Side-chain replacements in a minibinder against a Fusobacterium DUF1871 protein

The target was a DUF1871 domain-containing protein from Fusobacterium.

Target sequence: MLSSKKKLIELIELIEFGNEIKEIINLWDPMGLMDFCPADEYETETKGIRNLVVNNRNIDKKSLGQEIRNIFEYYFSDKYKSEQEIEEDIASKIIEKSKEYKLNFILPNYYDTKKIIFKNQKEADIYINLCIKINKIINLWDPLKIMDISFSNEYSYEINRIIEELSKNISAQDLAEKINEIFKNSYNELYEIEKNEEIEIARKILEVYNIGEVRGI

Starting minibinder sequence: MRRFREFKEFLEGRSQEELLHMLLSKLASDDDDDDDEILFELVIIMEAIFDSDDDDGFSSEELLEFFRKLVEAWDNDSDDPSELLEKFLSK

Folding the sequences together gives this model.
Amino acid sequence: MLSSKKKLIELIELIEFGNEIKEIINLWDPMGLMDFCPADEYETETKGIRNLVVNNRNIDKKSLGQEIRNIFEYYFSDKYKSEQEIEEDIASKIIEKSKEYKLNFILPNYYDTKKIIFKNQKEADIYINLCIKINKIINLWDPLKIMDISFSNEYSYEINRIIEELSKNISAQDLAEKINEIFKNSYNELYEIEKNEEIEIARKILEVYNIGEVRGI
Amino acid sequence: MRRFREFKEFLEGRSQEELLHMLLSKLASDDDDDDDEILFELVIIMEAIFDSDDDDGFSSEELLEFFRKLVEAWDNDSDDPSELLEKFLSK
């Protein structure tokens, strides 16, 4: 009962935060569409921005502004035109609103328009358990030394990027290179991890992934 | 990823009413486990409810009002969530 209430409140907050972003994006209206199109024209972009903020609760306005540009360029290509200062102002408004919400989730990347299909609930449970195990590995590793002062989902953005790189045949070395790229993209010079440490983390992630695959790879 | 695509496709074949029952069943089936494992599934189901194109379905506003009433019922230790859902579905 109390646990169910807490979960429902968090779900309501996720939807409400999405609505806050929708209002900000619709008012900004970077493609000039609101006079001619339904109010849900930016729904996909709004969900992408929402998930990115939830998955990276310490994102600053410069980084979020760049990701907003990336999201709009993905969907609108060269028709999207805006200035960095405007993107950063929008990002700042979204970050400020996010502080009103707990948003303790690990969310998928909605950039990919492909639908996720599980054959049954048991397969879905296996995949979600994999995501949670990887989250525990990354949080315990804590390469930025921020878990003491941050939400448990602070690395969710990087974790989602890592999950996108997993395959049956990726080597620990190749995955470690991707981990380096992902964390440097998020944290720049603050990320200072040696290659051997990255390889060890990649091995742990692959061990969890391969156990979930039935086969030992 | 491919596995999330499969779960969403499974959910897209269901009506908004079916999805609401799934959500409440998932919320109620827990043994006081605060584990984040099921929260992700709940997010996917919740998203499917709000993304539903059912002409006979409920608006985003109606759904949020229903969910807020559920939270209030839990605060007051009053109505059974299943009874509240059946009342909501009968409009």

All structures and binding outcomes described here were computed rather than measured in the laboratory.

The first variant combined F4S, E6D, E12L and D30Q, and was predicted to bind about as well as the parent sequence. The first three replacements lay in binder helix 1, at positions with little or no target contact. In a binder loop, D30 had formed a salt bridge with target K7, whereas neutral Q30 simply rested against it in a shifted pose. That charge pair therefore seemed dispensable in this setting.

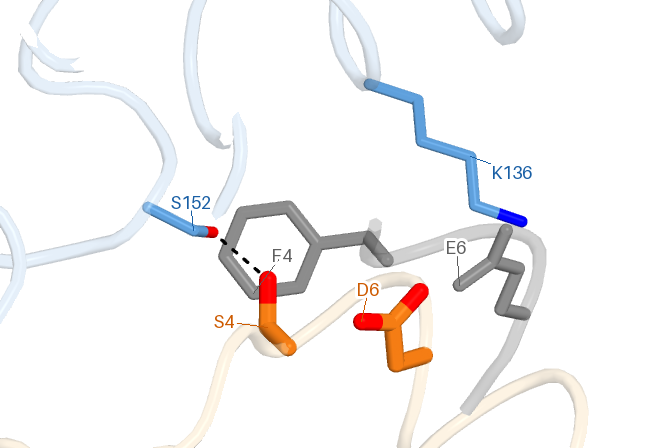
F4S and E6D near target K136 and S152, with old side chains in gray, new ones in orange and target residues in blue. In every panel, a dashed line is a polar contact in that particular model; the text follows the consensus of the predictions, so the two can differ.

Modelling suggested that R5K did not affect recognition of the target. The replacement kept the positive charge in helix 1, and neither side chain held a lasting contact. Elsewhere, binder F40 reached target I132, to no evident benefit.

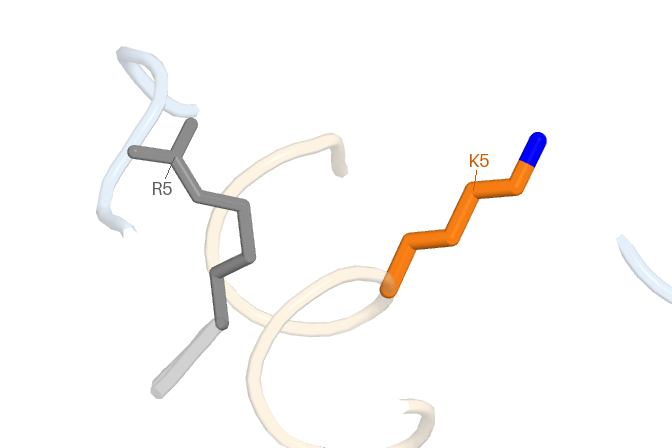
R5K, with no target residue near enough to be drawn.

A variant with F4M, R5Y, K8Q and D51S was a comparable predicted hit to the parent sequence. The three new helix 1 residues stayed clear of the target. In helix 3, D51 had paired with target K47 while lying close to the like charge of E43, and S51 only grazed both. Losing an attraction and a repulsion together may have left the balance unchanged.

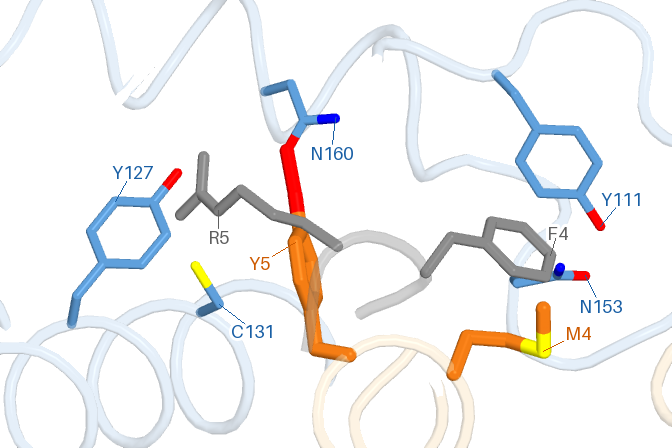
R5Y and F4M with target Y111, Y127, C131, N153 and N160.

Together, L27Y, D32Y, L39K and V71L were judged likely to be highly detrimental to binding. In helix 2, Y27 kept the leucine's contacts with target S4 and L8, but a hydrogen bond to the L8 backbone replaced one to S4. Y32 made no stable contact. In helix 3, K39 remained against target K7 and F105, adding a salt bridge to E10 and a hydrogen bond to the N104 backbone, while L71 in helix 4 additionally reached I12. The binder shifted, and these gains did not explain the decline. Burying a charge at position 39 or crowding the helix around target L8 were possible causes.

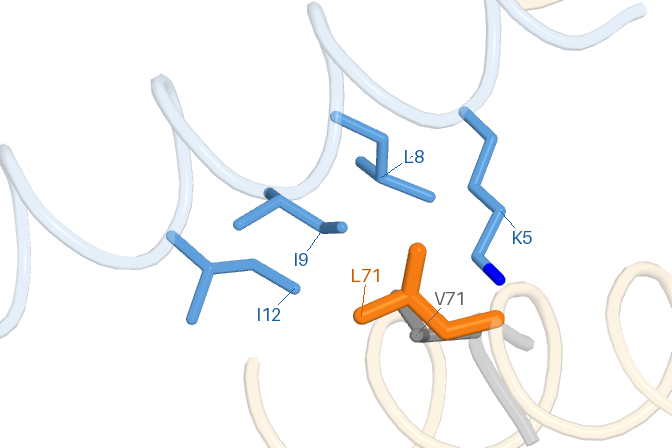
V71L with target K5, L8, I9 and I12.

R3Y was predicted to leave binding essentially unchanged. The arginine in helix 1 had no steady partner, whereas the tyrosine lay against target F118 and A124 in an altered pose. This added nonpolar contact was apparently too peripheral to matter.

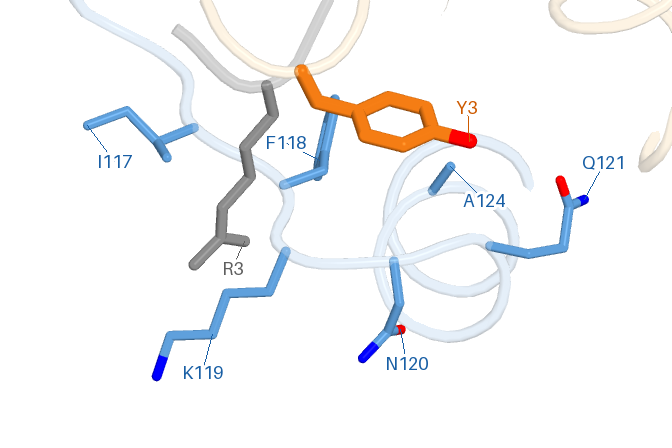
R3Y with target I117, F118, K119, N120, Q121 and A124.

The model indicated that K8M also had little effect on recognition. The helix 1 lysine had brushed target Y110, and the methionine settled against Q121 instead. A nonpolar side chain presumably had little to gain from this polar neighbor.

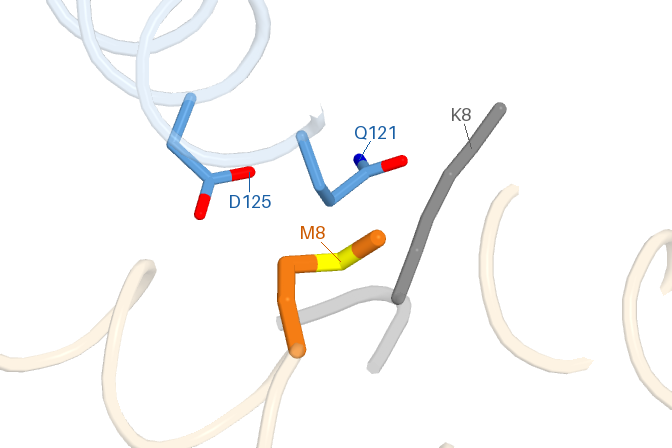
K8M with target Q121 and D125.

The variant carrying L39I, V43I, E47G and R68E was a much weaker predicted hit than the parent sequence. In helix 3, I39 lost contact with target F105, and I43 lost L14 and L107. G47 gave up the salt bridge to target R50, and glycine also tends to destabilize helices. In helix 4, R68E turned a salt bridge with target E16 into a meeting of like charges. The pose changed, and poorer packing and poorer charge matching could both have contributed.

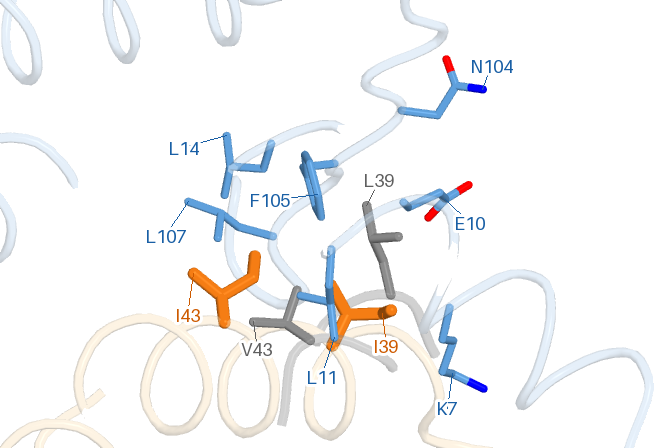
V43I and L39I with target K7, E10, L11, L14, N104, F105 and L107.

K26R was expected to be neutral for binding. It exchanged one basic residue for another in helix 2, and neither engaged the target consistently.

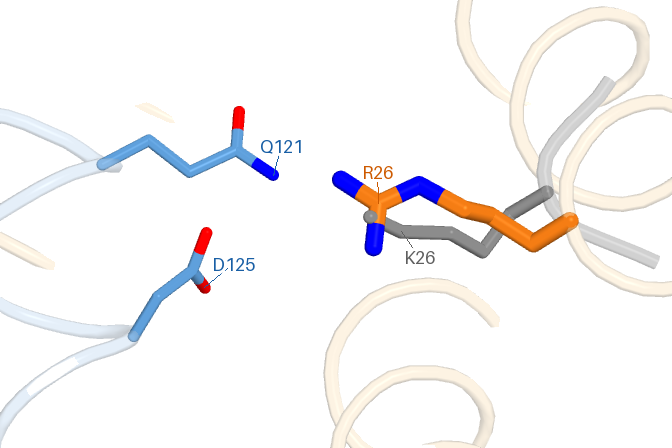
K26R with target Q121 and D125.

The combination of E6K, D32G, L39F and I44Y was predicted to make a better binder. F39 retained the leucine's contacts with target K7 and F105 and extended to E10 and L11. Also in helix 3, Y44 lay against target P108, where isoleucine had made no steady contact. K6 and G32 only skimmed target N185 and S3, respectively. As the binder moved, its D30 gained a hydrogen bond to target S3 and its V43 lost contact with F105. The aromatic rings plausibly covered the nonpolar surface more fully, although no replacement was tested alone. All four were carried forward in the new parent sequence.

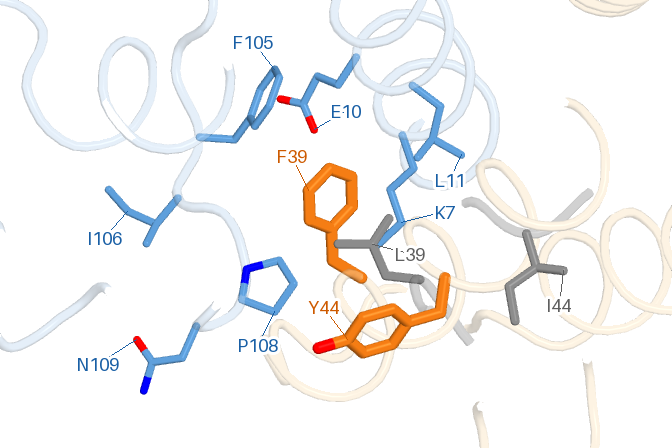
L39F and I44Y with target K7, E10, L11, F105, I106, P108 and N109.

Modelling suggested that F39Q, E47L, L64W and F67M together severely hindered recognition. No reliable bound arrangement emerged, so only the former contacts offered clues. The variant removed the ring beside target L11 and F105, and the acid paired with R50. In helix 4, it put a bulky tryptophan where L64 had met target I15 and E16, and a flexible methionine where F67 had covered L8 and I12. Any of these could have spoiled the fit.

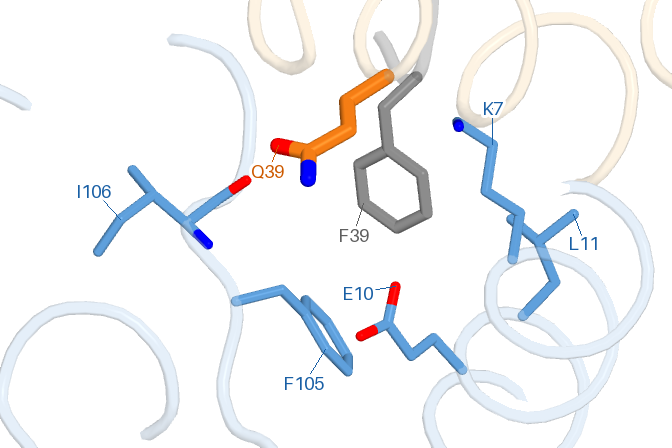
F39Q, laid onto the parent's pose, with target K7, E10, L11, F105 and I106.

A variant with L42P, D51E, R68H and W74S was a far weaker predicted hit, and its position on the target could not be established. L42 had lain against target K7 and L11, and proline there probably disrupted helix 3. Serine could hardly cover the surface that W74 in helix 4 had occupied on target M1, S4, K5 and L8. Histidine, usually neutral, was an unlikely substitute for R68 in pairing with target E16, while D51E kept its charge. The individual costs remained unresolved.

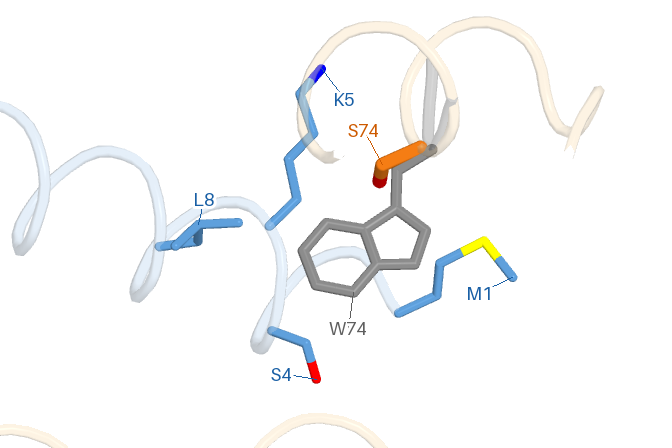
W74S, laid onto the parent's pose, with target M1, S4, K5 and L8.

M1E was likely to be neutral for binding. The binder's terminal methionine had faintly contacted target N160 and R161, whereas the glutamate lay against Y157. A chain end is often mobile, which may explain this tolerance.

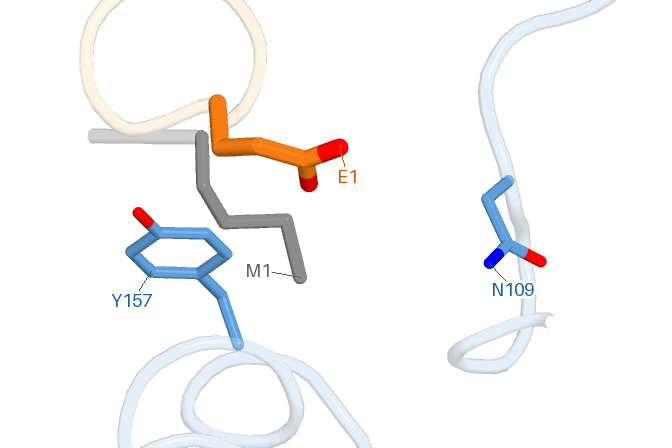
Binder M1E with target N109 and Y157.

E47D was predicted to yield a better binder than the parent sequence. Like the glutamate, the aspartate in helix 3 lay against target K47 and formed a salt bridge with R50, so these contacts did not explain the gain. The pose changed, and the shorter side chain may have held the charge pair in a more favorable geometry. This replacement was isolated as the cause, and it joined the parent sequence.

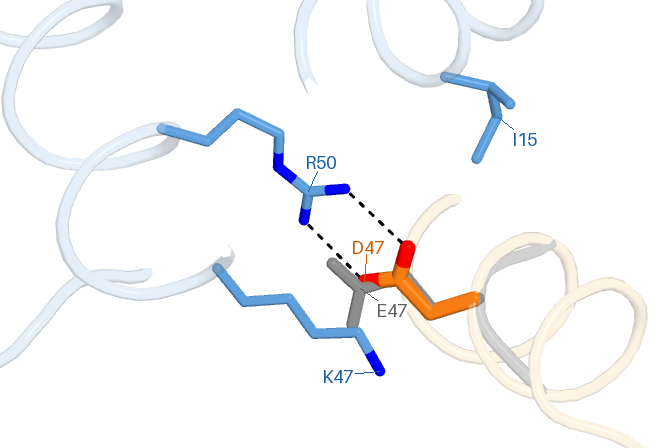
Binder E47D with target I15, K47 and R50.

The model indicated that L27S, D30E, L42I and R68Y together greatly impaired recognition. S27 left target S4 for M1 and L2, and E30 lost both the hydrogen bond to S3 and the salt bridge to K7. I42 kept target L11 but exchanged K7 for M1. Y68 touched target I12 and hydrogen-bonded to E16 in place of the salt bridge. In the shifted complex, binder F39, F40 and L64 lost target E10, I106 and I15, respectively. New contacts from binder helix 1 to target Y157 evidently did not compensate.

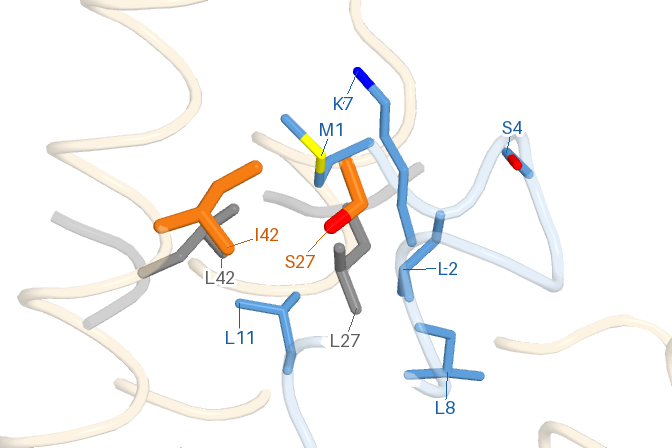
L27S and L42I with target M1, L2, S4, K7, L8 and L11.

The variant bearing L27M, A28K, F39I and L42V was a much weaker predicted hit than the parent sequence. M27 preserved the backbone hydrogen bond to target S4 and also reached K7 and L8, while K28 merely brushed S4. However, I39 retained only target F105 and V42 only L11, and binder D30 lost its hydrogen bond to S3 as the pose moved. The smaller, beta-branched residues probably left helix 3 less well seated, although the helix 2 replacements could not be excluded.

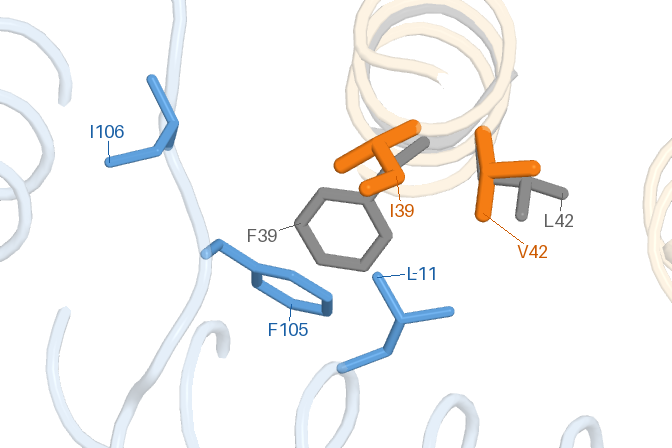
F39I and L42V with target L11, F105 and I106.

The best design overall carried E6K, D32G, L39F, I44Y and E47D. It was predicted to bind better than the starting design, and its interface was modelled with confidence.

Final sequence: MRRFRKFKEFLEGRSQEELLHMLLSKLASDDGDDDDEIFFELVYIMDAIFDSDDDDGFSSEELLEFFRKLVEAWDNDSDDPSELLEKFLSK

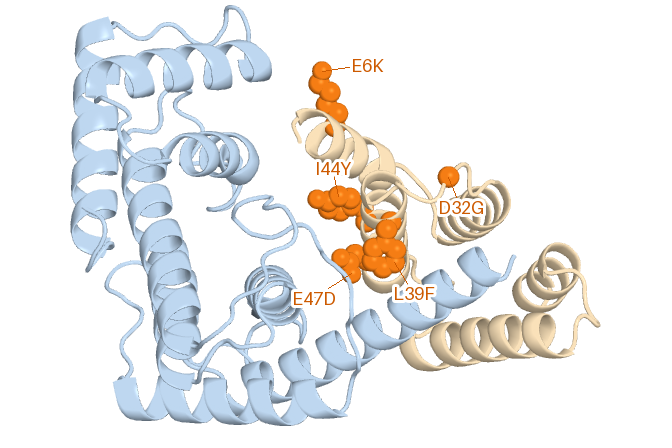
The final complex, with the target in pale blue, the binder in pale orange and side chains that differ from the start as orange spheres.

The predictions favored broad nonpolar coverage of the target helix bearing L8, L11, I12 and I15, and of the loop from F105 to P108. Binder helix 3 supplied this through aromatic F39, F40, Y44 and F50 and aliphatic L42, V43 and M46. Helix 4 contributed L64, F67, L70, V71 and W74, while L27 in helix 2 sat against target S4. Several of these positions were never varied, so their roles rested on the modelled contacts alone.

Around this core, the predictions favored complementary charges: an acid at binder position 47, preferably aspartate, facing target R50, and arginine at 68 facing E16. Binder D30, D51 and D75 paired with target K7, K47 and K5, although the first two proved replaceable in the starting design. Binder R2 and R5 reached target S186, Y187 and E154 in the final model, but helix 1 had tolerated many earlier replacements.

The predictions argued against polar or beta-branched residues at binder position 39, proline or beta-branched residues at 42, a small residue at 74, and loss of the charge at 47 or 68. Each appeared only alongside other replacements, so these remained cautions rather than isolated effects. Extra contacts at the periphery brought no predicted gain on their own.